Client: The target is a bacterial FCP1 homology domain-containing protein. Its site consists mainly of a helix, a neighbouring strand and adjoining loops.

The target sequence is MIKTIAIDLDGVLNTYCGNYNENEIAPPKEGVHEFLAKLAENYKIEIFTVRNTKLTAKWLIDNDLDRYVSNITNVKNPFASAFIDDRAIRFNGDYDETLNEITGFKPYWR

The starting 72-residue minibinder is SKKEEIAKILDEMIEIAPEFKEEVEEFRKILESGDLSDKELYKALYEFEFKNPTIPMKFFKKIEEVLEILKQ

The predicted pose of the binder on its target:
Amino acid sequence: MIKTIAIDLDGVLNTYCGNYNENEIAPPKEGVHEFLAKLAENYKIEIFTVRNTKLTAKWLIDNDLDRYVSNITNVKNPFASAFIDDRAIRFNGDYDETLNEITGFKPYWR
Amino acid sequence: SKKEEIAKILDEMIEIAPEFKEEVEEFRKILESGDLSDKELYKALYEFEFKNPTIPMKFFKKIEEVLEILKQ
């Protein structure tokens, strides 16, 4: 059974850095093609985004990334094995550590 | 003709994602009515909302094929 990884679009696949424009998606990050190709060797890739799904699909097609992607969705997949998200805190089971990590948290692009 | 090409792609879209058959058939009716220009059909398809929030990439590739035909 092939496991699914849910991956965010902005800030993970592209150079988004906080200046949101609903009509424009930032260019692909350096290395994203190799990253997705390696990930797709063992996983189904689902794009989990708040963006319009047609715009997202066109962006993937225009940048030759569509061949690695199985689905695009606006909803969190309860069956995904993991989530790749630039603004996530990885919860390790410790509430005090998590509260400490949130203090001063910034995504890498900030 | 453009309409015949598009109709074939709509059939393929249903095959890829039968869960969207109603939406695809709704667009087919609009296409066959002859009421909208290619530009208006392009906008209608681009703005069309599907009931399921998770959509196969292969389905989107077919949507892009139709949009490209309408752009000509």
């Amino acid at each position: 059974m092939i496991k699914t990884i849910a991956i965010d679009l902005d800030g993970v696949l592209n150079t988004y850095c906080g200046n949101y424009n609903e009509n424009e998606i930032a260019p692909p990050k350096e290395g994203v093609h190799e990253f997705l190709a390696k990930l797709a060797e063992n996983y189904k890739i689902e794009i989990f985004t708040v963006r319009n799904t047609k715009l997202t699909a066109k962006w993937l097609i225009d940048n030759d990334l569509d061949r690695y992607v199985s689905n695009i969705t606006n909803v969190k997949n309860p069956f995904a094995s993991a989530f790749i998200d630039d603004r996530a805190i990885r919860f390790n089971g410790d509430y005090d550590e998590t509260l400490n990590e949130i203090t001063g948290f910034k995504p890498y692009w900030r | 003709s453009k309409k015949e090409e598009i109709a074939k792609i709509l059939d393929e879209m249903i095959e890829i994602a039968p869960e969207f058959k109603e939406e695809v058939e709704e667009f087919r009716k609009i296409l066959e009515s002859g009421d909208l220009s290619d530009k208006e059909l392009y906008k209608a398809l681009y703005e069309f909302e599907f009931k399921n929030p998770t959509i196969p990439m292969k389905f989107f590739k077919k949507i892009e094929e139709v949009l490209e035909i309408l752009k000509q």

Consultant: All structures and binding outcomes here are computed predictions, not measurements. Each candidate mutates the reference, the best binder so far, and is compared with it.

Client: In the binder's third helix, Y46 grazes target K54 and L55. What does Y46W do?

Consultant: It is a much poorer predicted binder, with no reliable pose. The larger ring may not fit.

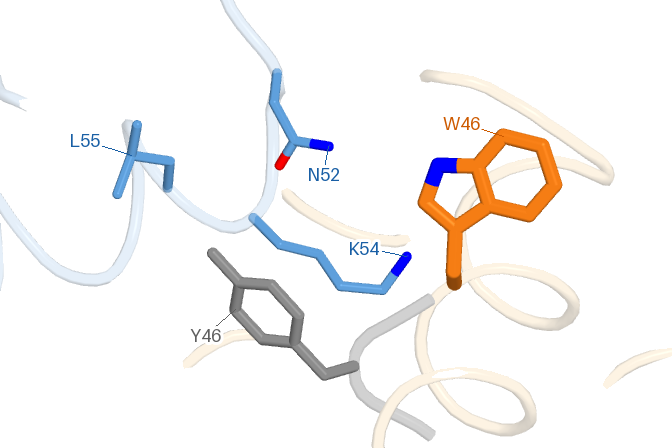
Y46W overlaid on the reference pose near target N52, K54 and L55, with the old side chain gray, the new orange and target residues blue. These views use one predicted model apiece and draw its polar contacts as dashes; the text follows the consensus of the predictions, so the two can differ.

Client: And E47F/P53Y? E47 brushes target K54, and loop residue P53 rests on target V75.

Consultant: Predicted affinity decreases. The binder's placement is uncertain, so contacts cannot explain why.

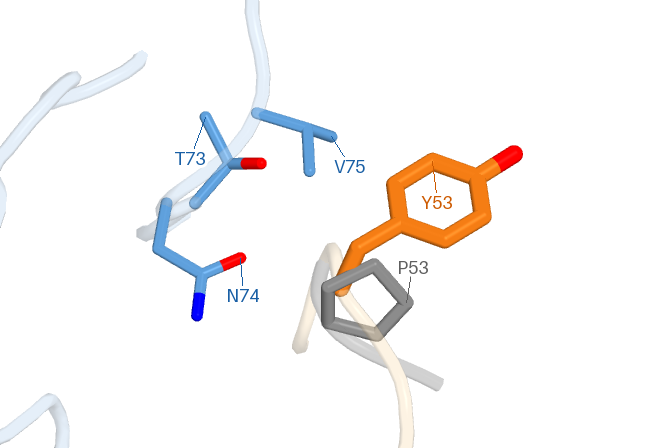
P53Y beside target T73, N74 and V75.

Client: Loop residue T54 hydrogen-bonds to target T73, while M57, in the fourth helix, nestles among target A57, I61, V69 and I72. What about T54I/M57I?

Consultant: It comes out far behind in the prediction, without a dependable pose. Losing the hydroxyl or the flexible methionine could be responsible.

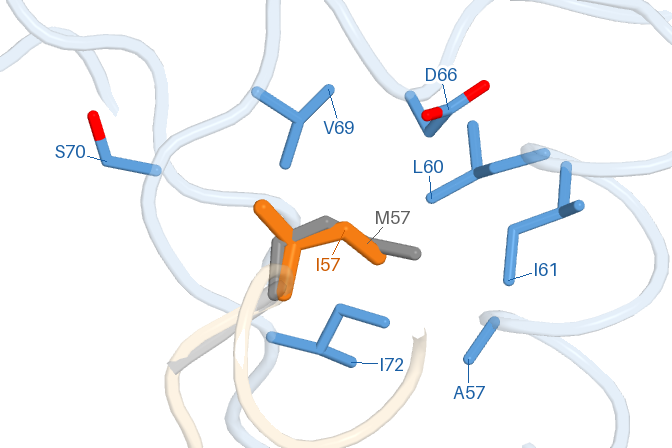
M57I among target A57, I61, V69 and I72.

Client: L45 lightly touches target K54, and the loop backbone at F48 hydrogen-bonds to it. How does L45Y/F48T fare?

Consultant: It is a far better predicted binder and becomes the reference. Both contacts persist, and binder Y46 gains a backbone hydrogen bond to that lysine. The backbone may settle better, though neither mutation is isolated.

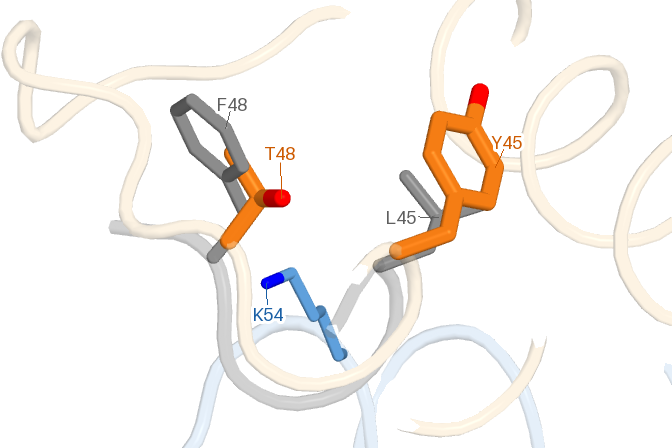
L45Y/F48T around target K54.

Client: What of T48W/P53Q? T48 bonds to target K54, while P53 contacts target T73 and V75.

Consultant: Predicted affinity decreases sharply, and no clear pose emerges. Added bulk or lost proline rigidity might disturb the loop.

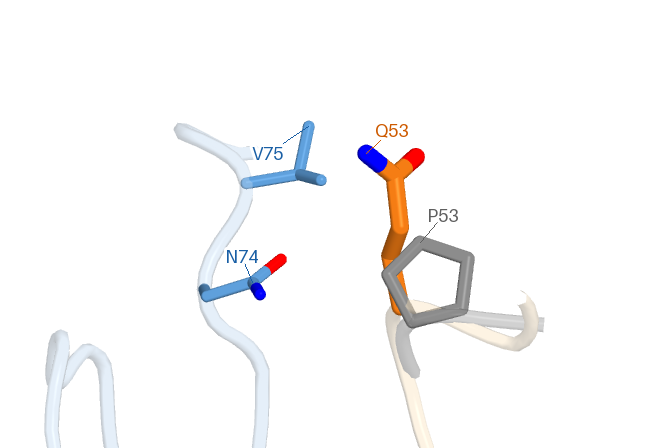
P53Q near target N74 and V75.

Client: M57 fills a largely hydrophobic patch, and E64, along the same helix, leans on target I61. What happens with M57I/E64F?

Consultant: It comes out behind in the prediction. F64 adds target A57 and K58, but I57 loses target I61, V69 and I72. Branched isoleucine probably lacks methionine's reach.

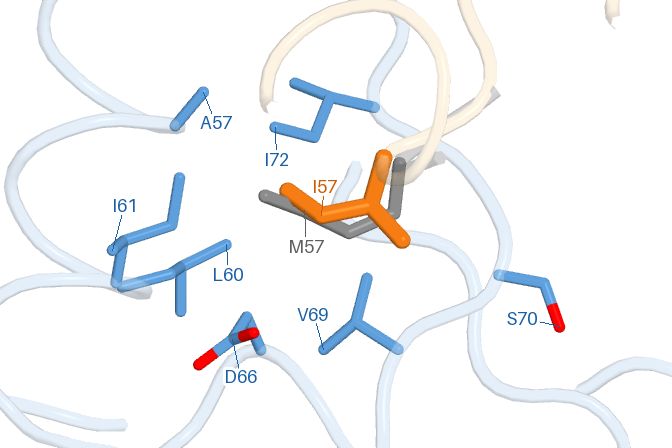
M57I facing target A57, D66, S70 and I72.

Client: And F60R? This fourth-helix ring lies against target T53, K54, A57 and I72.

Consultant: It is predicted to be very harmful, leaving no trustworthy pose. Arginine likely brings positive charge into nonpolar packing beside target K54.

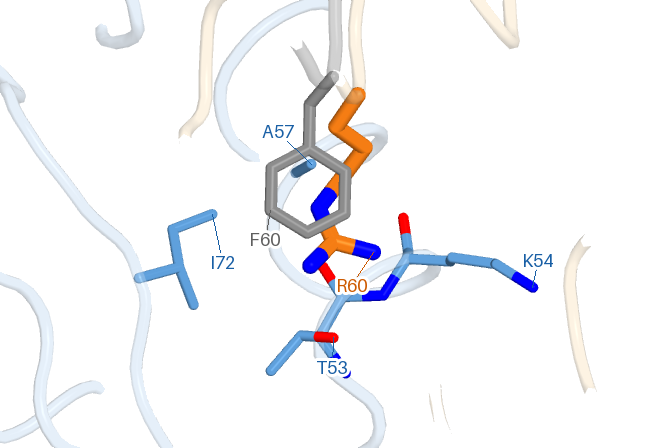
F60R overlaid on the reference pose by target T53, K54, A57 and I72.

Client: Y45 skims target K54, and E64 still meets target I61. How about Y45L/E64V?

Consultant: Predicted affinity increases, making this the reference. V64 covers target A57, K58 and I61, binder L67 reaches target K54, and binder E68 forms a salt bridge with target K58. Valine plausibly suits this helical face, although Y45L may contribute.

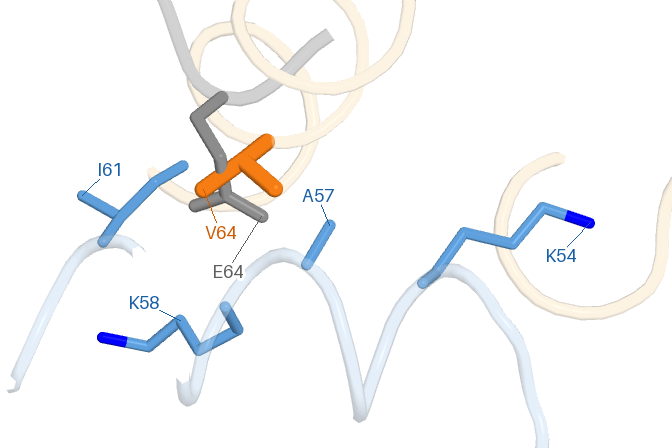
E64V against target A57, K58 and I61.

Client: Y46 now presses against target N52 and K54. What does Y46D do?

Consultant: It is a much poorer predicted binder. D46 gains a salt bridge to target K58, but the ring's packing disappears and binder V64 and L67 lose contacts. Charge pairing apparently cannot compensate.

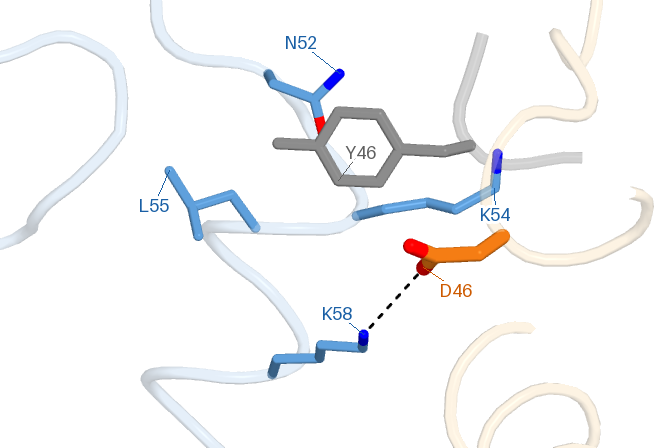
Y46D with target N52, K54 and K58.

Client: I63, in the fourth helix, only just reaches target K54. And I63D?

Consultant: Predicted affinity decreases greatly. A salt bridge forms with that lysine, but binder Y46 and V64 lose some packing. A nonpolar residue may support these neighbours better.

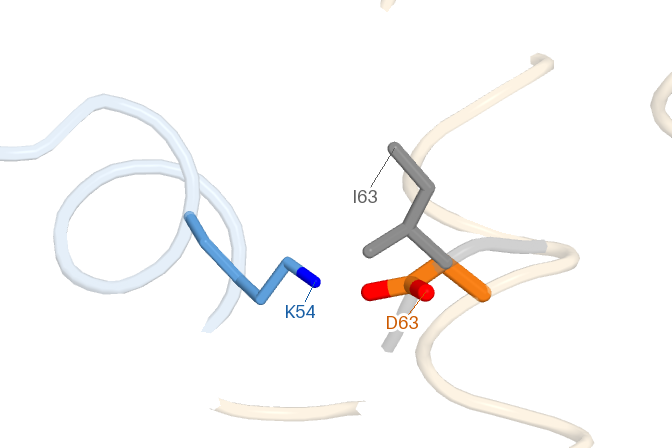
I63D beside target K54.

Client: P53 sits on target V75, its backbone bonded to target T73. What about P53N alone?

Consultant: It comes out far behind in the prediction. The backbone bond moves to target N71, and binder T54 loses its hydrogen bond to target T73. Proline probably keeps the loop aligned with the strand.

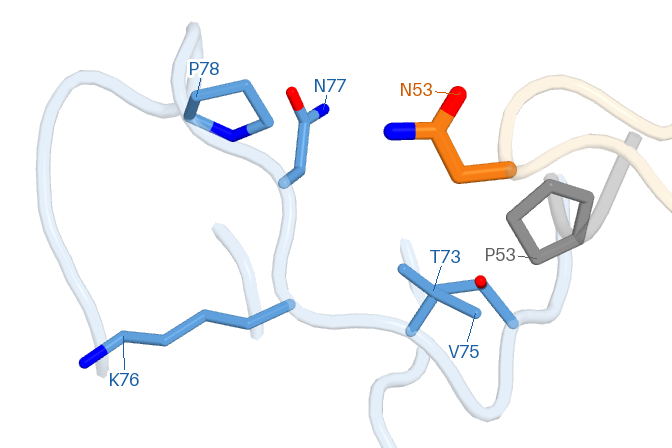
P53N near target T73 and V75, with the old binder overlaid on the new pose.

Client: How does F60V fare, given the ring's contacts with target T53, K54, A57 and I72?

Consultant: It is predicted to be helpful and becomes the reference. V60 keeps all but target I72. Binder I55 now meets target T53, while binder Y46 adds target L55 and a backbone bond to target N52. A smaller hydrophobic residue may let its neighbours settle closer.

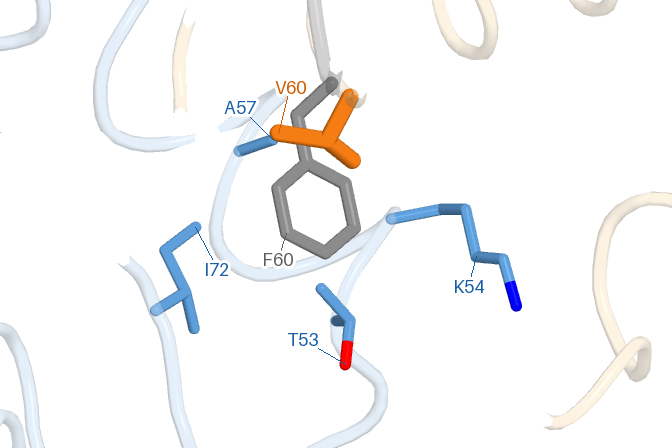
F60V among target T53, K54, A57 and I72.

Client: M57 now touches target A57, L60, D66, V69, S70 and I72. What of M57R?

Consultant: It is a far poorer predicted binder. Arginine hydrogen-bonds to the backbone of target D66 and V69 but gives up the hydrophobic contacts, which likely matter more.

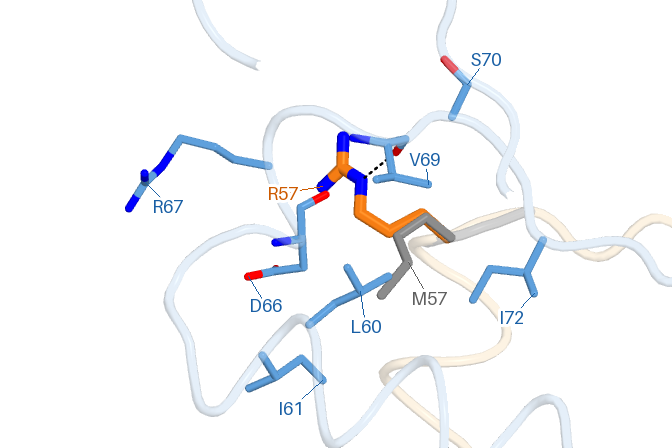
M57R near target D66, V69 and S70.

Client: And L45R/M57G, changing that methionine and the leucine grazing target K54?

Consultant: Predicted affinity decreases steeply, with no reliable placement. Glycine presumably leaves the patch empty, though arginine near the lysine could also hurt.

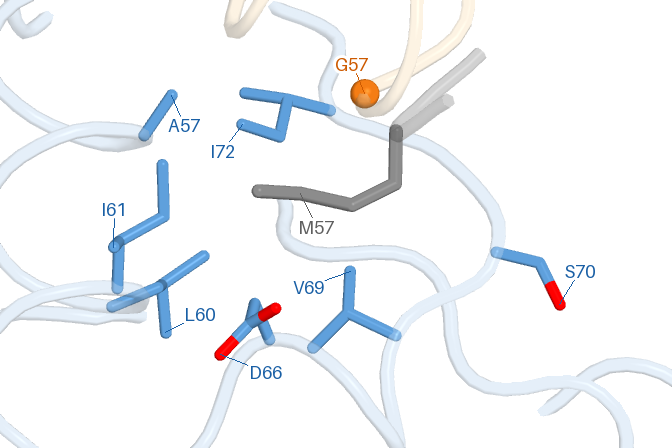
M57G overlaid on the reference pose by target A57, L60, V69 and I72.

Client: L67, late in the fourth helix, rests against target K54. What does L67P do?

Consultant: It is predicted to be very harmful. P67 holds no stable contact, and binder Y46, M57 and V64 each lose some packing. Proline probably distorts the helix.

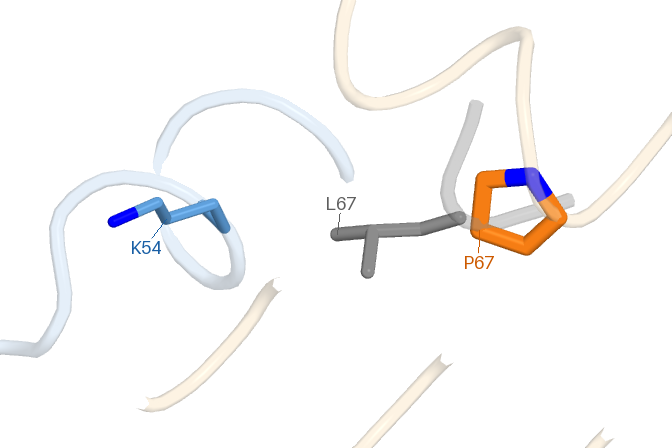
L67P near target K54.

Client: Loop residue F50 makes only glancing contact with target K54. How about F50R?

Consultant: It comes out far behind in the prediction. R50 hydrogen-bonds to target T53, and binder P53 gains a backbone bond to target N74, so the contacts do not explain the result.

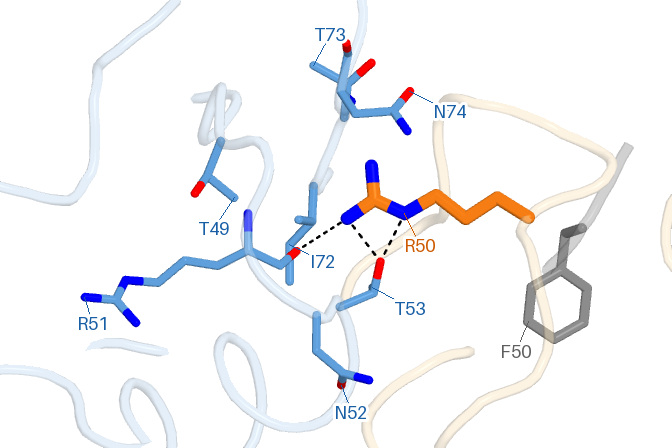
F50R near target T53 and N74.

Client: What happens with M57F, where methionine lies against target A57, L60, V69 and I72?

Consultant: It is a poorer predicted binder. Phenylalanine keeps the contacts and adds target I61, leaving the cause unclear. Perhaps a rigid ring fits less comfortably.

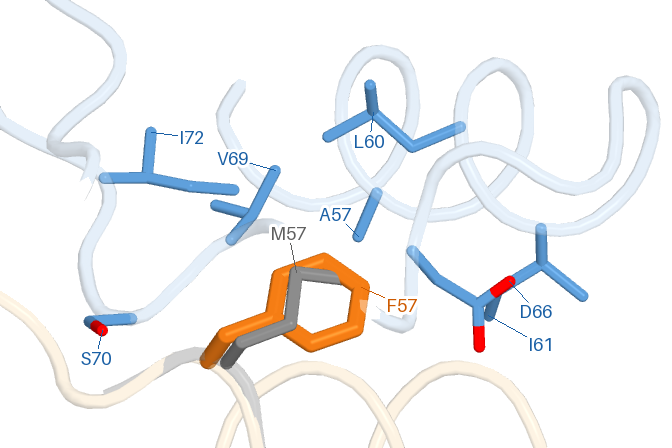
M57F among target L60, I61, V69 and I72.

Client: Y46 touches target N52, K54 and L55, and E68 pairs with target K58. What about Y46D/E68Q?

Consultant: Predicted affinity decreases. The ring's packing and the salt bridge vanish, and binder V60 and V64 lose contacts. The earlier Y46D candidate suggests that losing tyrosine contributes.

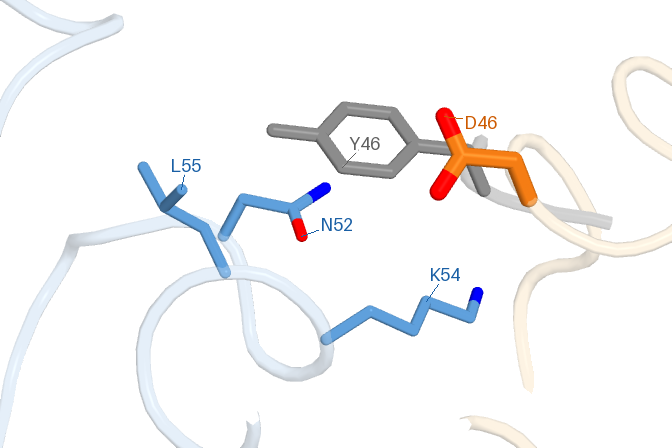
Y46D beside target N52, K54 and L55.

Client: Which design is best overall?

Consultant: The one carrying F48T/F60V/E64V, a far better predicted binder than the start, with a confidently modelled interface.

Its sequence is SKKEEIAKILDEMIEIAPEFKEEVEEFRKILESGDLSDKELYKALYETEFKNPTIPMKFVKKIVEVLEILKQ

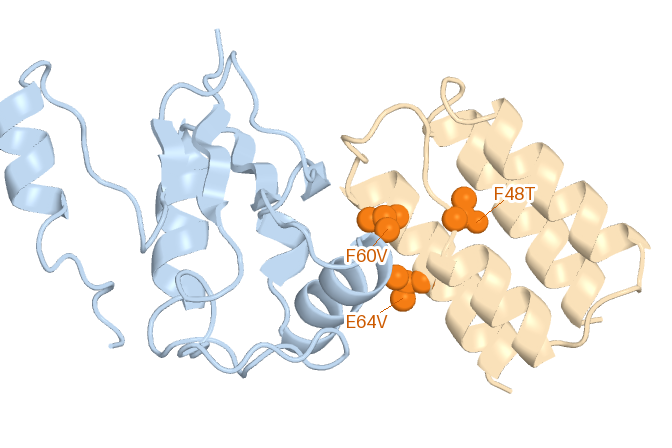
The final complex, with the target pale blue, the binder pale orange and the F48T/F60V/E64V side chains as orange spheres.

Client: What does this target want from a binder?

Consultant: The predictions favor a fitted nonpolar face on the binder's fourth helix: flexible M57 in the patch around target L60, V69 and I72, with compact V60 and V64 against the target helix. Target K54 is surrounded by binder Y46, I63 and L67 and the backbone of T48, though T48 and V64 each arrive alongside another mutation.

Along the target strand, they favor rigid P53 in the binder loop, with hydrogen bonds from T54 and the I55 backbone. Binder K61 and E68 form salt bridges with target D66 and K58, whose separate value is untested.

They disfavor charge at binder positions 46, 50, 57, 60 and 63, tryptophan at 46 and proline at 67. A new salt bridge or hydrogen bond is not expected to repay lost packing here.